The surface this binder covers, on a chemotaxis phosphatase CheX-like domain-containing protein from Desulfobacter, is made of helices and their neighbouring loops. Methionines and phenylalanines give it an oily patch, with glutamates, asparagines and a lysine close by.

The target sequence: MKKVLMTAITNSISEVMETMFFMPVETGPETILNESGIDLNTALACRLNFTGDICGNIDLISPAPLVAELASNFLGESKDELTWEKRFGTLSEMLNMVSGNALKNVKCTLPFKIGIPGMITGTDLDGCATCTLVETMDSKMAILLSTSMSQ

The starting design, a helical minibinder of 66 residues: SFKEYIEKYKELFDKLYALLKKGAKDRITEEEAYESFFKFAKENNLDEEQYEVLYEFFEEWASFYY

Structure prediction before any mutation:
Amino acid sequence: MKKVLMTAITNSISEVMETMFFMPVETGPETILNESGIDLNTALACRLNFTGDICGNIDLISPAPLVAELASNFLGESKDELTWEKRFGTLSEMLNMVSGNALKNVKCTLPFKIGIPGMITGTDLDGCATCTLVETMDSKMAILLSTSMSQ
Amino acid sequence: SFKEYIEKYKELFDKLYALLKKGAKDRITEEEAYESFFKFAKENNLDEEQYEVLYEFFEEWASFYY
């Protein structure tokens, strides 16, 4: 189940990035978050909770400059005009689209329900966890999938 | 194809984005989402080009949820 979810998520972020953010990406490789090359002290991160046949979180972690570029593309604004609310709001909306698109395509008995994306910080991130890199031409983001048994 | 028009029609795209974000947060149905778009189009008196590019944006957005 976890591998199926991760494949759906990686296919989804590639589609969302290209179509809504106009930024083609390559997904993979997998790495340890602390070894990703992303500076977790300055990165923006958000988490979406989901429930269903399996429960968990999808985390999207991005360097702040990449979030600004994504927000500029999405909103049609120069980076200098972006507020923090617009930048984080764009990362949050990207995770919402990625998660919704991924999970609707996964066969399940109990339909998935997704929460509202929220900001997370270094204390919420497990730097020893495995993540999948999402690489742009000159930058990268990380996706982390955490799963638990349904209660 | 709507990429070329985001800056040109920024005020309309901003209004539509706000509408879609609210609908996603409220977990509206696919039918309600389409009804929201058609109401938006009528209220803003979209011309042919505006309708085409904003509908394309809307359909891409909706595809991620429905």

All structures and binding effects here were computed rather than measured, and may be mistaken. Each step made one or more replacements in the running best.

The first step, E7K, reversed a charge in the binder's first helix, where Glu7 lay against the target's Gly76. Here the replacement raised predicted binding sharply, and it was kept. Lys7 touched the same glycine, so the benefit may have been electrostatic: the next target residue is the negatively charged Glu77.

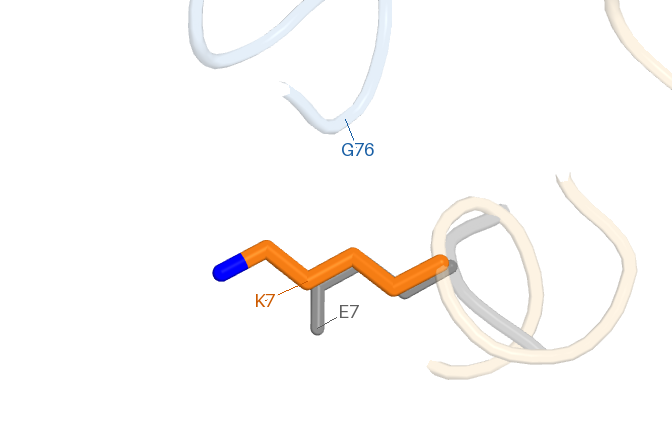
E7K beside target Gly76, with the old side chain in gray, the new one in orange and the target in blue. Dashes in these pictures mark polar contacts in a single prediction; the discussion ignores those that don't recur across predictions.

Next came F2P, F64M and Y65I together. The binder's Phe2 rested on target Phe22. In its fourth helix, Phe64 nestled among target Glu15, Val16, Met20, Met97 and Asn101, while Tyr65 hydrogen-bonded to target Glu93. The resulting complex was predicted to be far looser than with the running best, and the binder could not be placed reliably. Losing three aromatic rings probably cost packing, though no single replacement can be blamed.

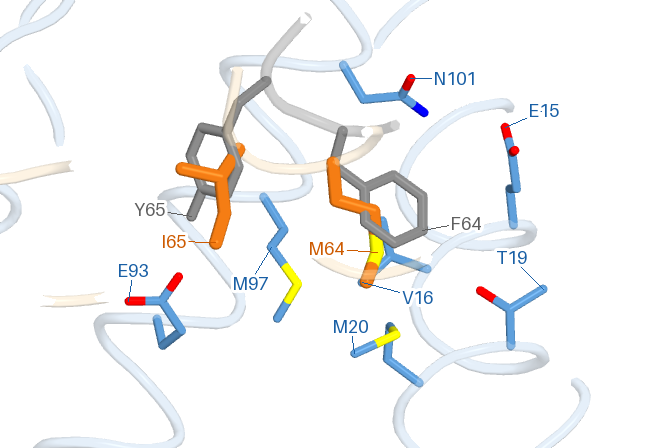
F64M and Y65I, with target residues including Met20, Glu93 and Met97.

Y17W enlarged a second-helix tyrosine that leaned on target Phe74, Leu75 and Glu93. The computed outcome was a large loss of binding, with no dependable pose. Tryptophan's rigid double ring may have been too broad for the space.

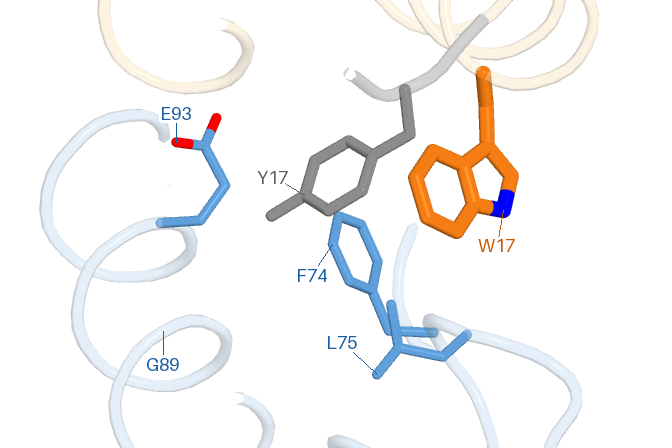
Y17W with target Phe74, Leu75 and Glu93.

K3M removed the charge from a first-helix lysine lying against target Phe22. In the predictions, it appeared to compromise binding severely, leaving the binder's position uncertain. Methionine should also pack well against a ring, so that contact does not explain the result.

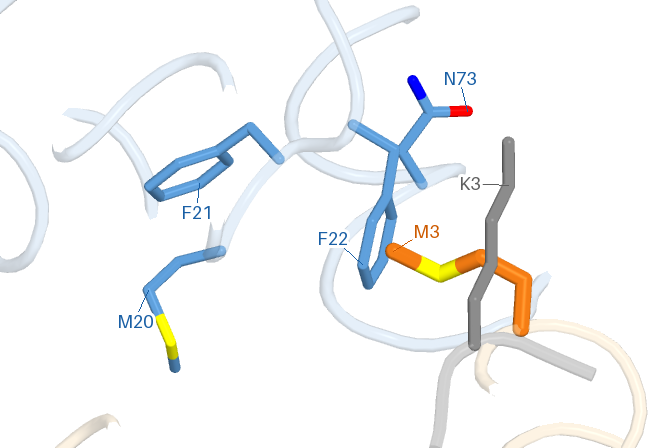
K3M with target Phe22, Asn73 and nearby residues.

E60I replaced a fourth-helix glutamate that hydrogen-bonded to target Thr19 and touched Met20. Edited this way, the binder was expected to bind about as strongly, and Glu60 stayed. Isoleucine only grazed those two residues, suggesting that the glutamate's contacts brought little net benefit.

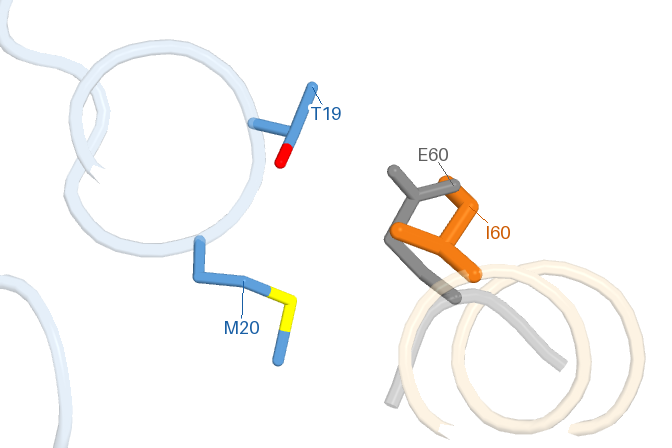
E60I with target Thr19 and Met20.

W61K, Y65W and Y66W reworked the binder's C-terminal end. Trp61 had touched target Met20, Tyr65 had met target Glu93, Asn96 and Met97, and Tyr66 had brushed target Lys104. The model suggested that the trio left affinity far lower than before, and it found no convincing arrangement. A charge beside oily Met20 or crowding by the new tryptophans could be responsible.

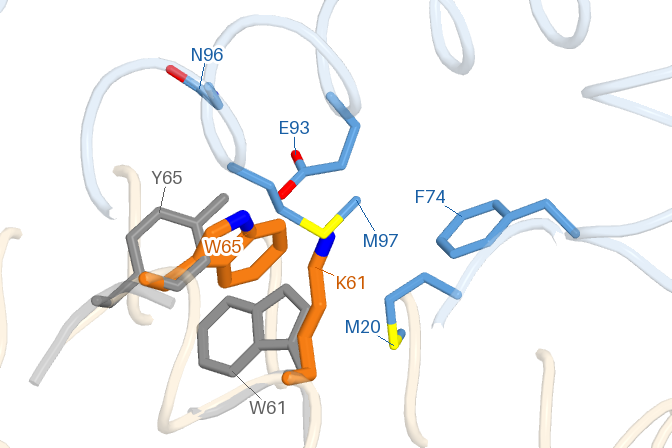
Y65W and W61K, with target residues including Met20, Asn96 and Met97.

F57S put a small polar side chain in place of a fourth-helix ring resting on target Met20. Here the replacement lowered predicted binding steeply, and no reliable pose emerged. Serine was probably too small to cover the hydrophobic patch.

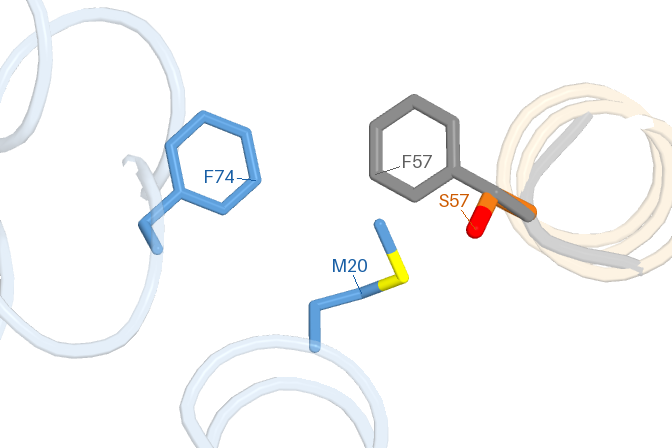
F57S with target Met20 and Phe74.

K10R changed the second-helix lysine that formed a salt bridge with target Glu77. The modelled complex was likely much looser than with the running best, and its geometry was unresolved. Since arginine keeps the positive charge, side-chain shape may matter here too.

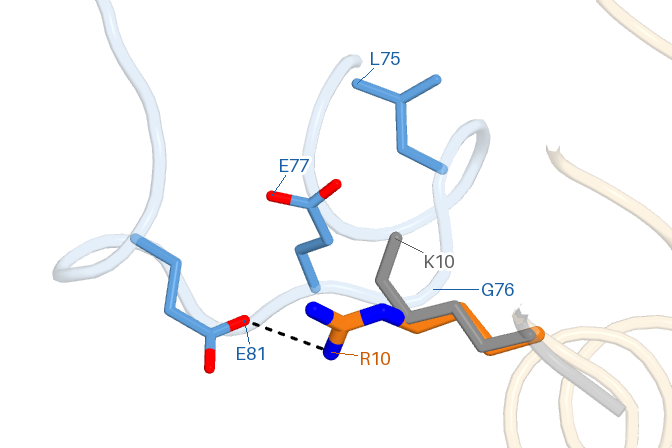
K10R with target Leu75, Gly76, Glu77 and Glu81.

Y17R returned to the binder's tyrosine beside target Phe74, Leu75 and Glu93. The predicted outcome was a large gain in binding, and Arg17 joined Lys7 in the running best. The arginine still lay against Phe74 and Leu75 and added a hydrogen bond to the Phe74 backbone, although binder Tyr65 lost its bond to target Glu93. A flexible hydrogen-bond donor may reach that backbone more easily than tyrosine or tryptophan can.

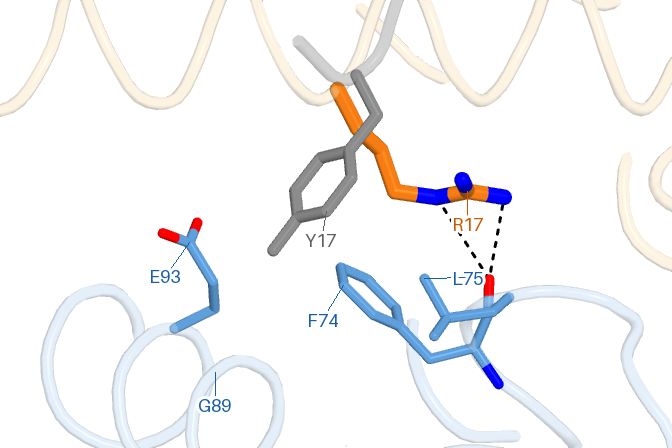
Y17R with target Phe74, Leu75 and Glu93.

S1N altered the binder's first residue, which had no lasting contact with the target. It appeared neutral in the predictions and was set aside. Asparagine found no steady partner either, which probably explains the indifference.

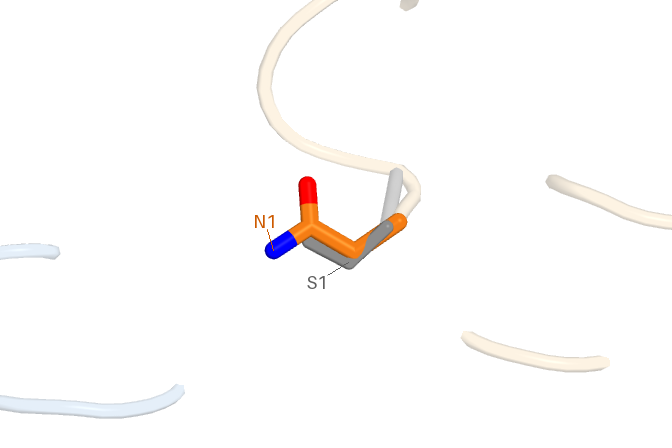
S1N, with no target residue near enough to draw.

The following step combined K10R, R27K and E60D. Binder Lys10 paired with target Glu77, and Arg27, in a loop, hydrogen-bonded to the backbone of target Ile114. Glu60 bonded to target Thr19 while sitting near the like charge of target Glu15. With these replacements, the binder was expected to bind far less strongly, and its placement became unclear. K10R had done similar harm alone, so this says little about the other two.

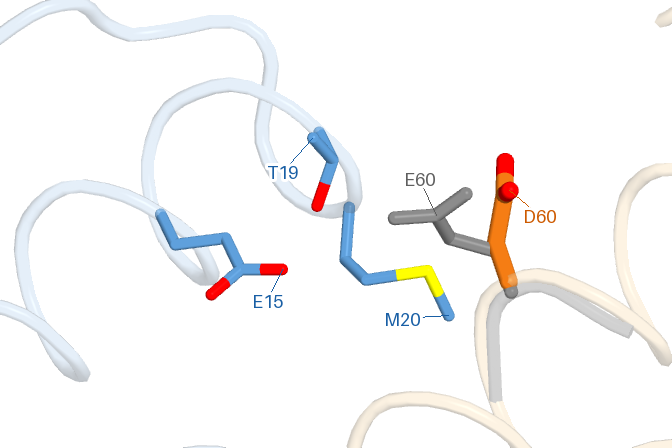
E60D with target Glu15, Thr19 and Met20.

S63T added a methyl group to a fourth-helix serine whose backbone hydrogen-bonded to target Lys104. The model put affinity lower than before. The bond survived, so the contacts offer no explanation, though threonine's branched side chain is generally less comfortable in a helix.

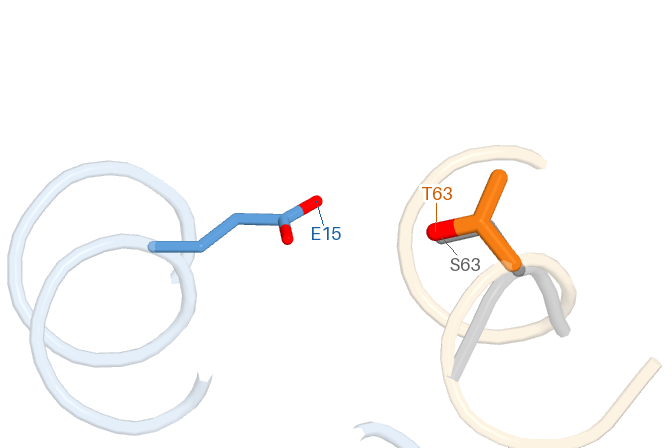
S63T with target Glu15.

K3I placed a branched hydrophobic residue where the binder's lysine met target Phe22. Here the replacement lowered computed binding greatly, leaving no trustworthy pose. Taken with K3M, this hints that lysine's charge or polarity mattered, even without a visible salt bridge.

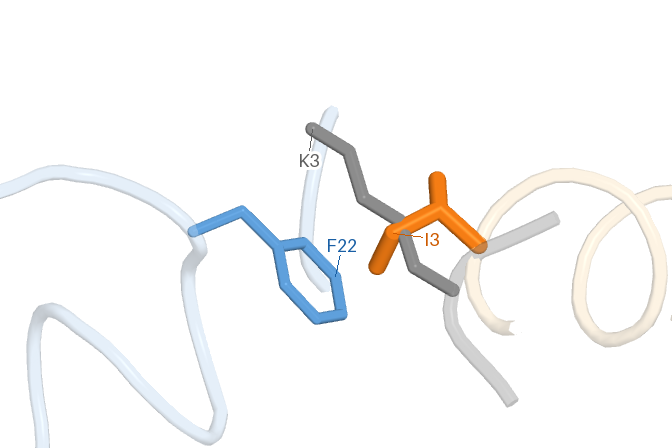
K3I with target Phe22.

K21L replaced a second-helix lysine resting against target Glu93. This complex was predicted to be looser than with the running best. Leucine kept the contact, and the binder even gained others with target Ile114 and Met97. Losing a positive charge beside the glutamate may have outweighed them.

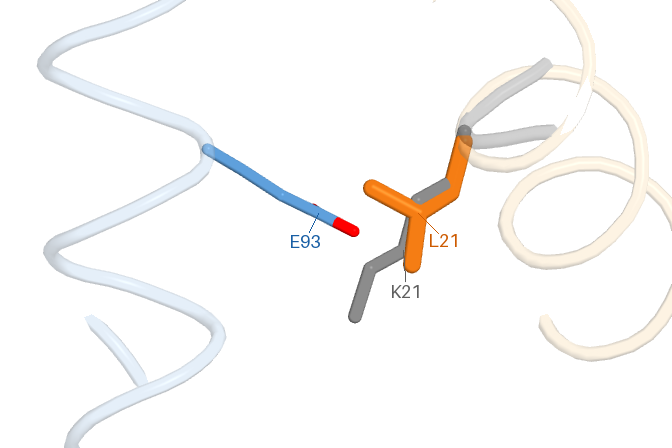
K21L with target Glu93.

S1N, F57Y and E60K were then tried together. Binder Ser1 had no steady partner, Phe57 covered target Met20, and Glu60 bonded to target Thr19 near Glu15. The computed outcome was a gain in binding, and all three were carried forward. Asn1 now touched target Phe22, Tyr57 still covered Met20, and Lys60 formed a salt bridge with Glu15. Turning repulsion into attraction is a plausible reason, but neither E60K nor F57Y was tested alone, so the credit belongs to the set.

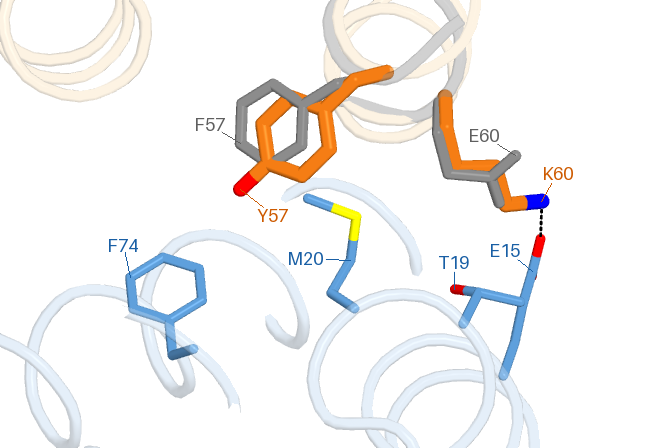
E60K and F57Y with target Glu15, Thr19, Met20 and Phe74.

K21E, Y57M and F64L changed the binder's lysine beside target Glu93 and two of its rings on target Met20. In the predictions, they appeared to compromise binding badly. Glu21 now faced a like charge in Glu93. Met57 and Leu64 kept their packing partners, but the backbone of Leu64 bonded to target Lys104 instead of Asn101. Repulsion and reduced aromatic packing may both have contributed.

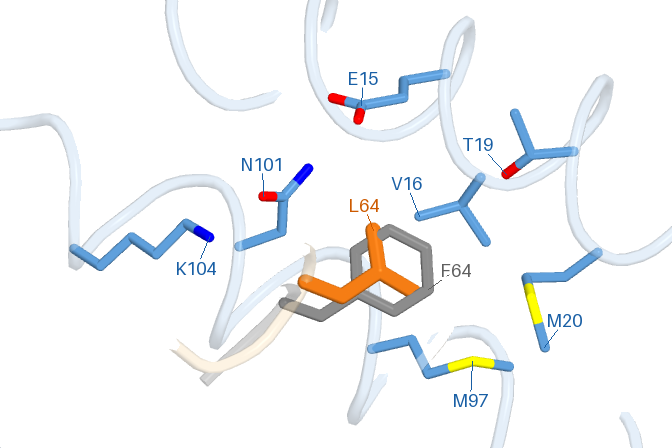
F64L with target residues including Met20, Met97, Asn101 and Lys104.

A24S added a hydroxyl to a second-helix alanine that just reached target Asn96. So edited, the binder was expected to bind about as strongly, and the running best stood. Serine did hydrogen-bond to Asn96, but perhaps only in exchange for an equally good bond to water.

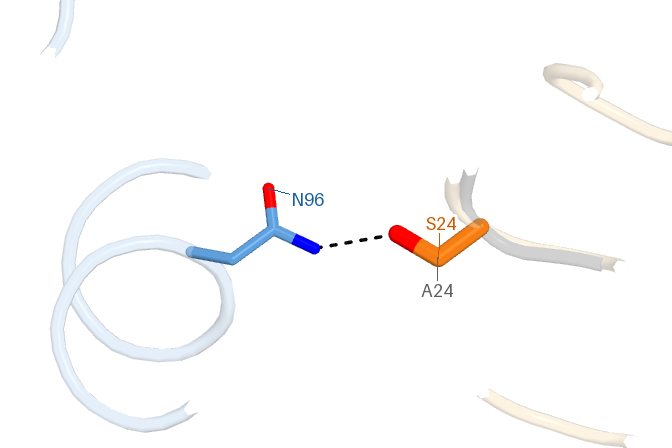
A24S with target Asn96.

The best design overall carried S1N, E7K, Y17R, F57Y and E60K. It was predicted to bind far better than the starting design, through a confidently modelled interface.

Its sequence: NFKEYIKKYKELFDKLRALLKKGAKDRITEEEAYESFFKFAKENNLDEEQYEVLYEYFEKWASFYY

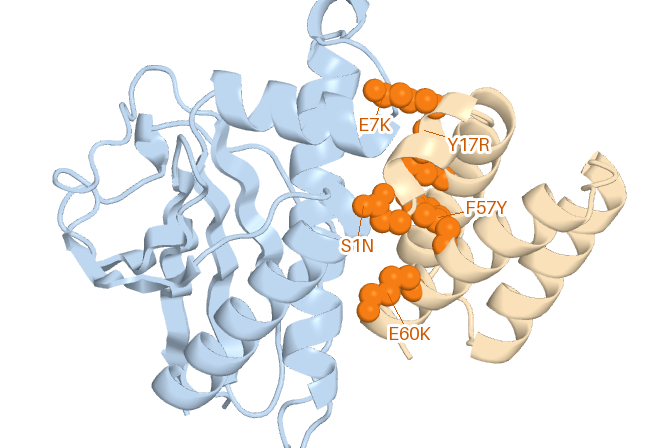
The final complex, with the target in pale blue, the binder in pale orange and side chains that differ from the start as orange spheres.

Against this target, the predictions favor an aromatic centre flanked by positive charge. The centre is a phenylalanine or tyrosine at binder position 57 over target Met20, together with Phe64 and Tyr65 around target Met97, although those two were changed only in groups. Around it, they favor lysines at binder positions 7 and 10 by the target's Gly76 and Glu77, at 21 by Glu93, at 3 by Phe22 and, less certainly, at 60 by Glu15. Position 17 did best with an arginine, which in the final model bonded to the backbone of target Phe74 and Leu75.

The predictions argue against serine at position 57, tryptophan at 17 and hydrophobic replacements for the binder's Lys3 or Lys21. Even conservative changes deserve care, since both K10R and S63T weakened predicted binding.